Researcher: An exposed beta strand offers backbone hydrogen bonds, but here the surrounding side chains mix greasy patches with charges, and a binder must accommodate both. The target is a Tat pathway signal sequence domain protein from Alphaproteobacteria.

Its sequence is: MRTVSAVAALMSALAVMGPTANAQESAGGQARDEDSSVLAELNKVETVEAGCRSFFLFRNGTDTTLTGFEMSLAVLDRDGIIDRLLTIDAAPLPARRTTLKLFDIPDMACEDVGELILHDIATCADDAGRTIDCFDLLRLSSRAGIPFVP

The starting minibinder, of 64 residues, is: MIDIDLLDKGWIRLEVDENGKIIGASNKLLEKDPELAESIYEIVSQLFDVDKEEFLKKFNEAVA

In silico complex, binder last:
């Protein structure tokens, strides 16, 4: 006489919650934020006759092509004293692309460079020419043994 | 795919497949610099498993 009670309990196995959620979860905003950044990496330096040759690797993780991208860098010596300011024009940075860019720090051996500080982003513009706030997009790193920091 | 922008020295663009083979190259390089080619290879090899001789050959063939 204990026959039918267990069968009714499985009617509520609604694995259908997925279909109703599909319509509203089209935009993974967090994933876009993590992928919506620009990595600027000081990847390598080497001393050449002209100075300290610096190789910057840019990874544009956004859907926006940057047609204006100028960094103002403070170059510090090994005592932490500012030697000079440099403006580096790294544009264009095509959307979703990796770009390797070469810049020379003139008349300075790499062993004398103590640190690069991102002092300012003088220009940051999209492909429509609209000025945007690139500090929120930009992440800095270094593999070259010289810190590259904001 | 990687763009290599050398500012006043020109540029190179490489297309690389999943096996690290270079499947396309285009460029406008204004000067030869074998030491620069070696330095660029060291960076590219961090990103892709590209054969060094193949990279240097393609890099040097691309000089205008």
């Amino acid at each position: 006489m204990r026959t039918v009670s267990a069968v009714a309990a499985l009617m509520s196995a609604l694995a259908v919650m997925g279909p109703t959620a599909n319509a509203q979860e089209s935009a993974g905003g967090q994933a876009r934020d993590e992928d919506s950044s620009v990595l600027a990496e000081l990847n390598k330096v080497e001393t050449v006759e002209a100075g300290c040759r610096s190789f910057f690797l840019f990874r544009n993780g956004t859907d926006t092509t940057l047609t204006g991208f100028e960094m103002s860098l403070a170059v510090l010596d090994r005592d932490g004293i500012i030697d000079r300011l440099l403006t580096i024009d790294a544009a264009p940075l095509p959307a979703r692309r990796t770009t390797l860019k070469l810049f020379d720090i003139p008349d300075m051996a790499c062993e004398d460079v103590g640190e690069l500080i991102l002092h300012d982003i003088a220009t940051c513009a999209d492909d429509a020419g609209r000025t945007i706030d690139c500090f929120d997009l930009l992440r800095l790193s270094s593999r070259a043994g010289i810190p590259f920091v904001p | 795919m990687i763009d290599i922008d050398l500012l006043d020295k020109g540029w190179i663009r490489l297309e690389v497949d999943e096996n690290g083979k270079i499947i396309g190259a285009s460029n406008k390089l204004l000067e030869k610099d074998p030491e620069l080619a070696e330095s660029i290879y060291e960076i590219v090899s961090q990103l892709f498993d590209v054969d060094k001789e193949e990279f240097l050959k393609k890099f040097n063939e691309a000089v205008a």

Modeller: All structures and binding changes here are computed predictions, not laboratory measurements. The binder's first strand pairs with the target's backbone at Thr98, Leu100 and Leu102, while its first helix lies across the neighbouring sheet. Each mutant is made from the template, meaning the best design so far.

Researcher: Binder Ile4, in the first strand, rests against target Leu100. Following isoleucine 4 to phenylalanine, how does the binder compare with the template?

Modeller: It is predicted to bind worse. Phe4 still meets Leu100, but binder Asp5 and Leu36 lose contact with target Leu102, and binder Ile40 with Leu100. The larger ring probably wedges the surfaces apart.

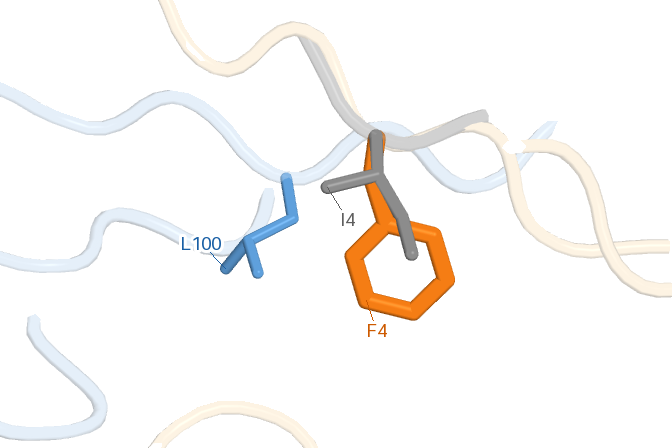
Isoleucine 4 to phenylalanine beside target Leu100, with the old side chain gray, the new one orange and target residues blue. Each close-up shows one of several predicted models, with close polar atoms joined by dashes; the text goes by what most predictions agree on, which may be fewer bonds.

Researcher: On the helix, Glu42 forms a salt bridge with target Lys44. Would glutamate 42 to aspartate outcompete the template?

Modeller: Plausibly not; they look evenly matched in the predictions, so the template stays. The shorter acid still reaches Lys44.

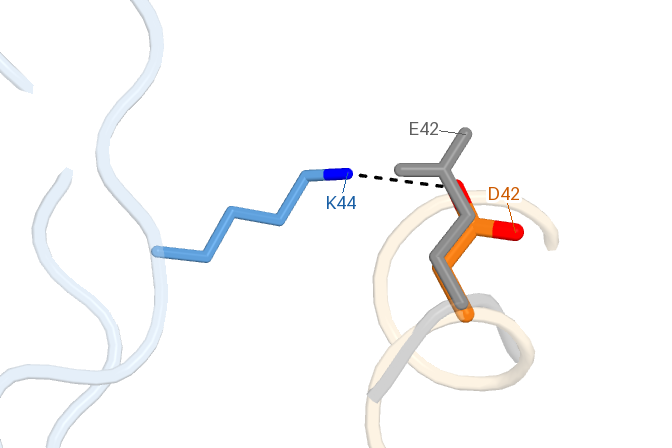
Glutamate 42 to aspartate, with target Lys44.

Researcher: Take leucine 7 to phenylalanine, serine 39 to threonine and glutamine 46 to histidine together. Leu7 contacts target Leu102 and Phe103; Ser39 touches target Lys44 and Phe55 and hydrogen bonds to Glu46; Gln46 hydrogen bonds to target Asn43. Is this mutant predicted to bind more strongly?

Modeller: No, it appears weaker. Thr39 keeps serine's contacts, but Phe7 only grazes target Lys101 and Leu102, and His46 finds no lasting partner. Either loss could contribute, though the mutations cannot be separated.

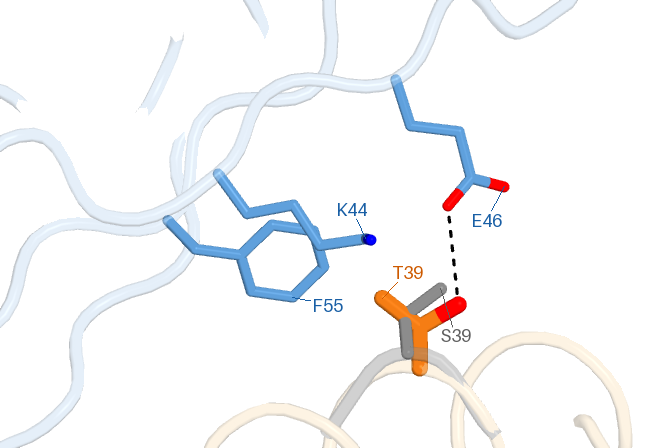
Serine 39 to threonine, with target Lys44, Glu46 and Phe55.

Researcher: Arg13, in the binder's second strand, lies near the similarly charged target Arg97. How does arginine 13 to valine compare with the template?

Modeller: Its predicted binding is worse, and the binder cannot be placed reliably. Removing a repulsion might have helped, so the contacts do not explain this.

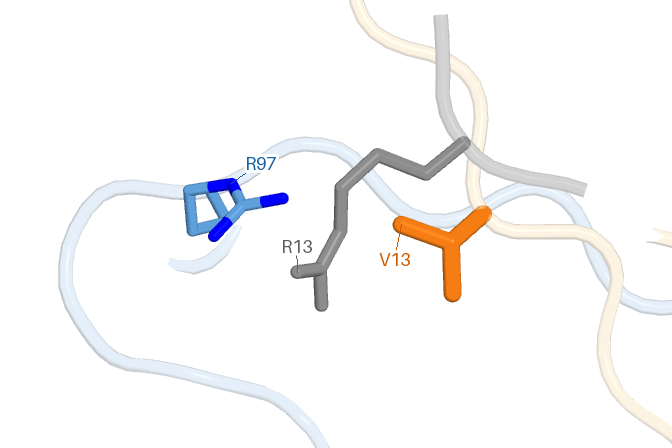
Arginine 13 to valine near target Arg97, with the mutant laid onto the template's pose.

Researcher: The helix's Ile43 nestles among target Asn43, Lys44, Phe55 and Leu100. Would isoleucine 43 to serine outcompete the template?

Modeller: No, it is expected to lose. The binder docks differently, with Ser43 touching Phe55 and hydrogen bonding to target Glu46. A small polar group probably cannot fill the space that isoleucine occupies.

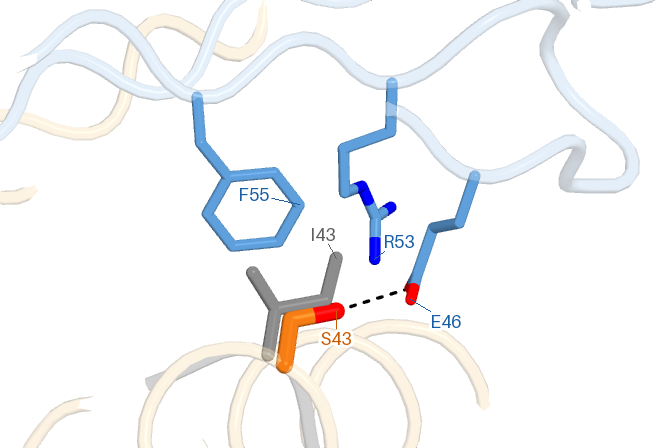
Isoleucine 43 to serine, with target Glu46, Arg53 and Phe55, and the old binder laid onto the new pose.

Researcher: At the binder's tip, Met1 leans on target Arg97. Is methionine 1 to serine predicted to strengthen binding?

Modeller: Yes, it appears to bind more strongly, and becomes the template. Ser1 only brushes target Arg97 and Thr98, but binder Glu15 gains a salt bridge with Arg97. Removing methionine's bulk may let those charges meet.

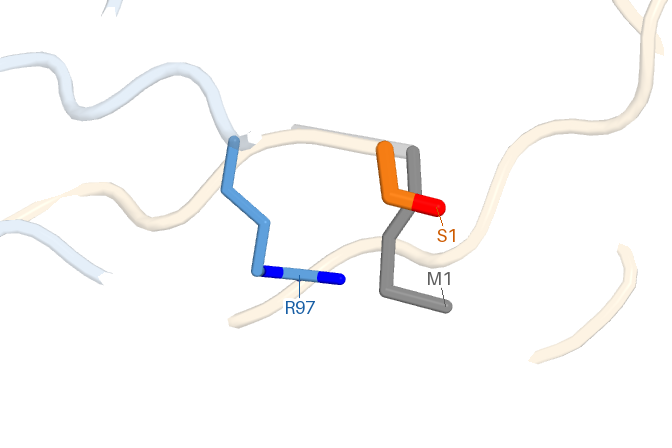
Methionine 1 to serine, with target Arg97.

Researcher: Leu14, in the second strand, has only glancing contact with target Arg97. Following leucine 14 to serine, how does the binder compare?

Modeller: It is predicted to bind far worse, with no dependable placement. So little contact hardly explains that; leucine may instead support the binder's own fold.

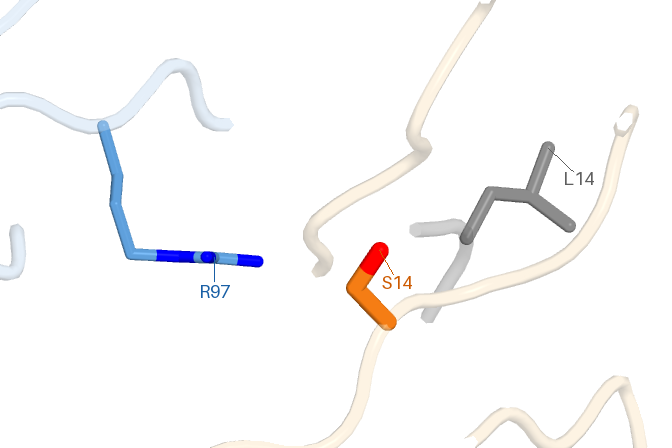
Leucine 14 to serine near target Arg97, with the mutant laid onto the template's pose.

Researcher: Leu6, in the first strand, sits against target Leu102. Would leucine 6 to phenylalanine outcompete the template?

Modeller: No, the prediction is that it would lose. Phe6 still touches Leu102, but binder Glu15 loses its bridge to target Arg97. Accommodating the ring may nudge the binder enough to disturb that pair.

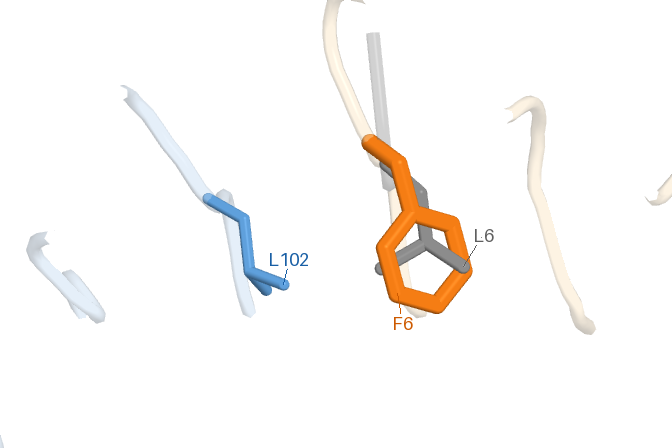
Leucine 6 to phenylalanine, with target Leu102.

Researcher: Back at binder Ile43, amid target Asn43, Lys44, Phe55 and Leu100, is isoleucine 43 to leucine predicted to bind more strongly?

Modeller: No, it appears far weaker, and no convincing arrangement emerges. Leucine has the same size and similar greasiness but branches differently. Taken with serine, this suggests the position needs isoleucine's shape as well as its hydrophobicity.

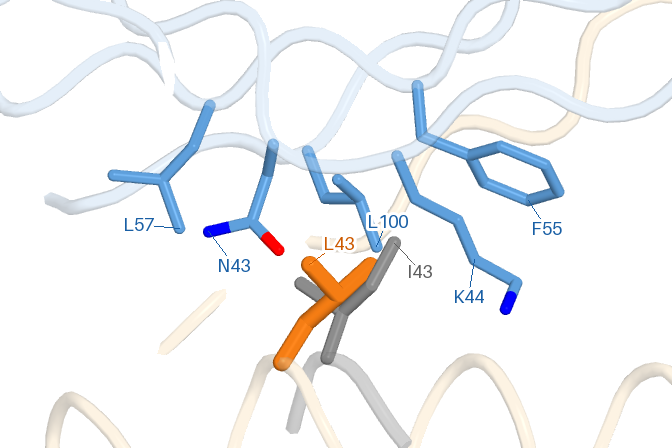
Isoleucine 43 to leucine, with target Asn43, Lys44, Phe55, Leu57 and Leu100.

Researcher: Consider aspartate 3 to serine, leucine 14 to serine and leucine 36 to lysine. Asp3 forms a salt bridge with target Arg97, touches Thr99 and pairs backbones with Thr98 and Leu100. Leu14 skims Arg97, and the helix's Leu36 covers target Phe55 and Leu102. How does this mutant compare?

Modeller: Modelled binding is far worse, and the binder's position is uncertain. Losing a salt bridge and putting charge on a greasy patch could both hurt, but Ser14 alone already causes a large drop, so neither other mutation can be judged.

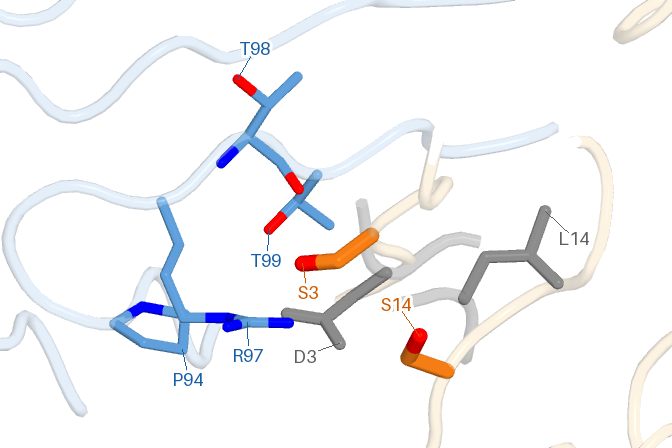
Aspartate 3 to serine and leucine 14 to serine, laid onto the template's pose, with target Pro94, Arg97, Thr98 and Thr99.

Researcher: Glutamate 42 to alanine replaces the acid paired with target Lys44. Would that outcompete the template?

Modeller: Plausibly not; they are computed to be about even, and the template stays. Ala42 makes no persistent contact. With both aspartate and alanine tolerated, the bridge seems dispensable, perhaps because water competes for those charges.

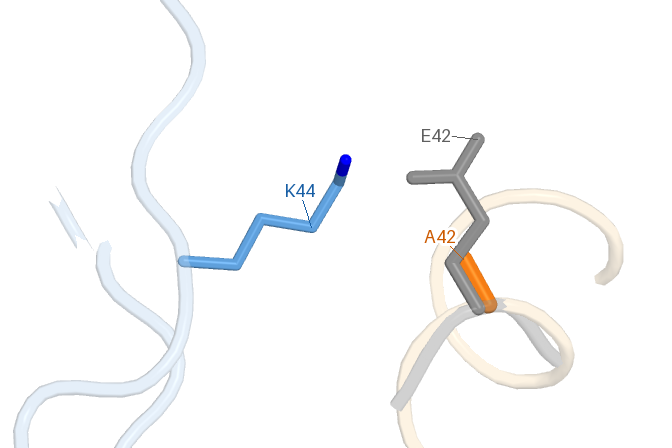
Glutamate 42 to alanine, with target Lys44.

Researcher: At the strand's contact with target Leu100, is isoleucine 4 to threonine predicted to bind more strongly?

Modeller: No, it appears much weaker. Thr4 loses that contact and the binder shifts. Binder Ile2 and Asp3 let go of target Thr98, and Asp3 of Arg97, while binder Arg13 gains a hydrogen bond to the backbone of target Pro92. Alongside phenylalanine, this suggests position 4 needs a nonpolar group of moderate size.

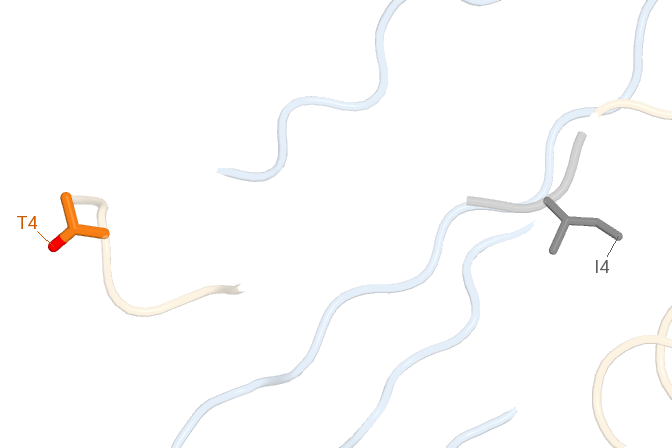
Isoleucine 4 to threonine, with the old binder laid onto the new pose and no target residue close enough to draw.

Researcher: Ile2, on the same strand, lies against target Thr98. Following isoleucine 2 to lysine, how does binding compare?

Modeller: It is predicted to be far worse, without a trustworthy docking position. Isoleucine's branching favors strands, and a flexible, charged lysine may undermine both the pairing and the packing.

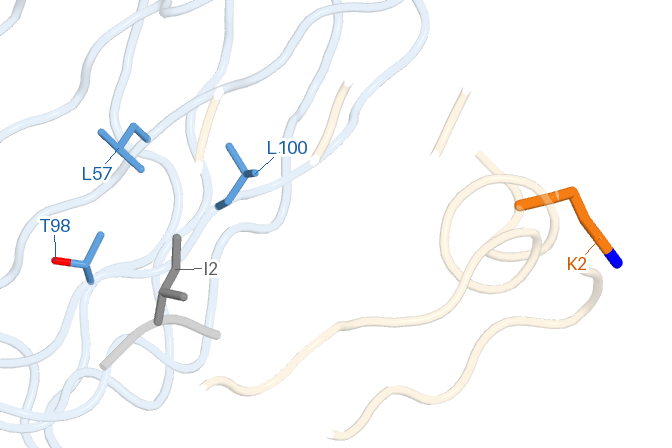
Isoleucine 2 to lysine, laid onto the template's pose, with target Leu57, Thr98 and Leu100.

Researcher: The helix's Leu47 meets target Leu57. Would leucine 47 to proline outcompete the template?

Modeller: No, it is expected to lose. Pro47 just grazes target Arg59. Binder Ile2 loses target Thr98, and binder Asp5 and Leu6 lose target Leu102. Proline lacks the amide hydrogen a helix uses, so a local distortion may spread to the strand pairing.

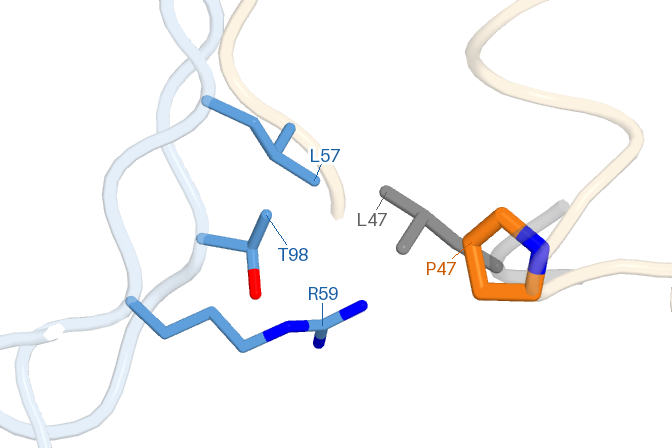
Leucine 47 to proline, with target Leu57, Arg59 and Thr98.

Researcher: In the current template, Leu7 of the first strand contacts target Leu102. Is leucine 7 to glutamine predicted to bind more strongly?

Modeller: Yes, it appears stronger, and Gln7 joins Ser1 in the template. Glutamine hardly touches Leu102, so the contacts do not explain the gain. A polar group may suit this position better if it is partly exposed to water.

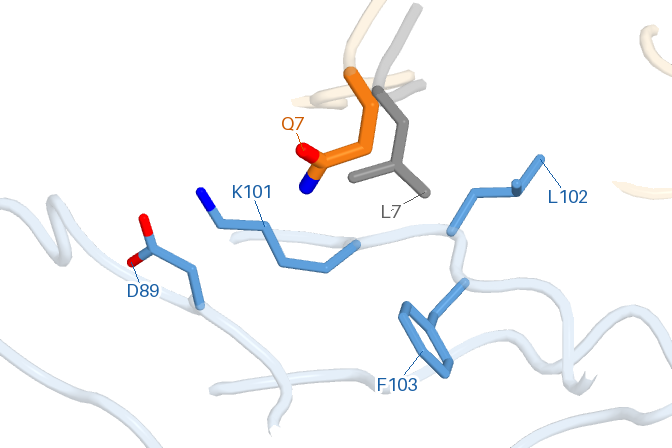
Leucine 7 to glutamine, with target Asp89, Lys101, Leu102 and Phe103.

Researcher: Now take asparagine 27 to glycine in the third strand, alanine 62 to glutamine in the second helix, and alanine 64 to asparagine at the tail. None of the old residues touches the target consistently. How does this mutant compare?

Modeller: It is predicted to bind far better, and all three mutations enter the template. The new residues make no stable target contact either. An effect on the binder's fold is possible, but no single mutation can be credited.

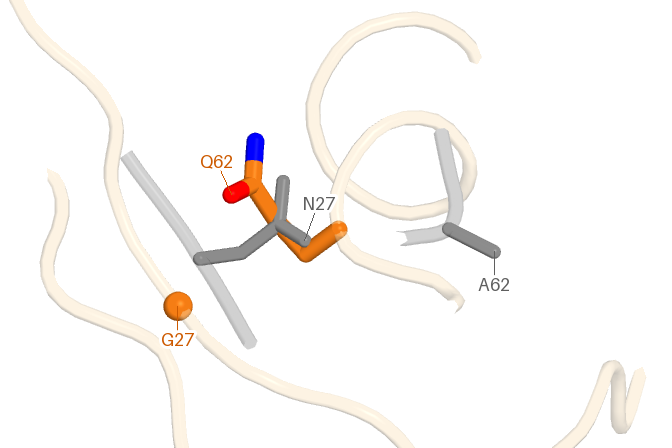
Asparagine 27 to glycine and alanine 62 to glutamine, with no target residue close enough to draw.

Researcher: Where the helix meets target Leu57, would leucine 47 to isoleucine outcompete the template?

Modeller: Plausibly not; their predicted binding is similar, so leucine stays. Ile47 keeps the Leu57 contact, and binder Gln7 gains a hydrogen bond to the backbone of target Leu102. Unlike proline, isoleucine seems to preserve the packing here.

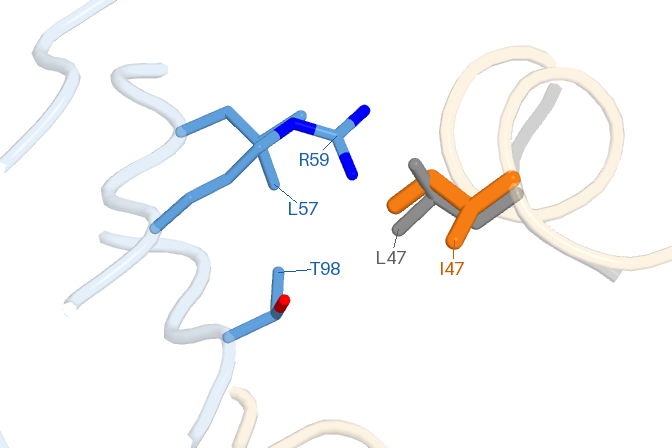
Leucine 47 to isoleucine, with target Leu57, Arg59 and Thr98.

Researcher: Which design is best overall?

Modeller: The one combining methionine 1 to serine, leucine 7 to glutamine, asparagine 27 to glycine, alanine 62 to glutamine and alanine 64 to asparagine. Its interface is confidently modelled, and it is predicted to bind far better than the start.

Its sequence is: SIDIDLQDKGWIRLEVDENGKIIGASGKLLEKDPELAESIYEIVSQLFDVDKEEFLKKFNEQVN

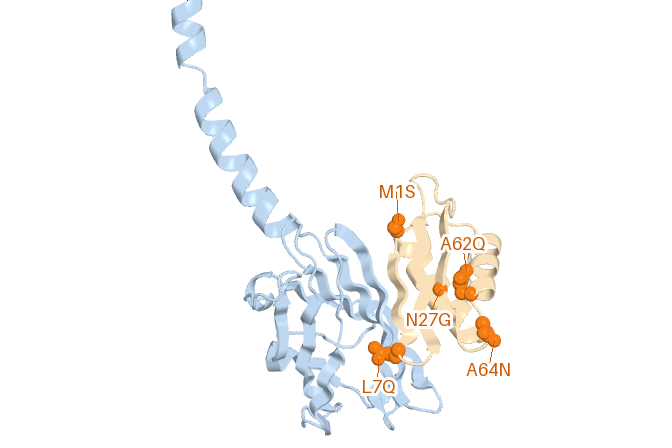
The whole final complex, with the target pale blue, the binder pale orange and side chains that differ from the start as orange spheres.

Researcher: What does this target want from a binder?

Modeller: The predictions favor a paired strand backed by closely fitted hydrophobic side chains. Binder Asp3 and Asp5 bond to the backbone of target Thr98, Leu100 and Leu102, while their acids meet target Arg97 and Lys101. Around them, isoleucine is favored at binder positions 2 and 4, and leucine at 6. On the helix, Ile43 seems to need its exact shape against target Phe55 and Leu100, whereas position 47 accepts leucine or isoleucine. Binder Leu36 and Ile40 extend that surface, though neither is varied alone.

Elsewhere on the binder, the predictions favor small serine at 1, polar glutamine at 7, and Gly27, Gln62 and Asn64 as a set; the acid at 42 is optional. They argue against phenylalanine at 4 or 6, polar or charged replacements at 2, 4 or 43, and proline at 47. They also favor keeping Arg13 and Leu14, although their target contacts alone give little reason to.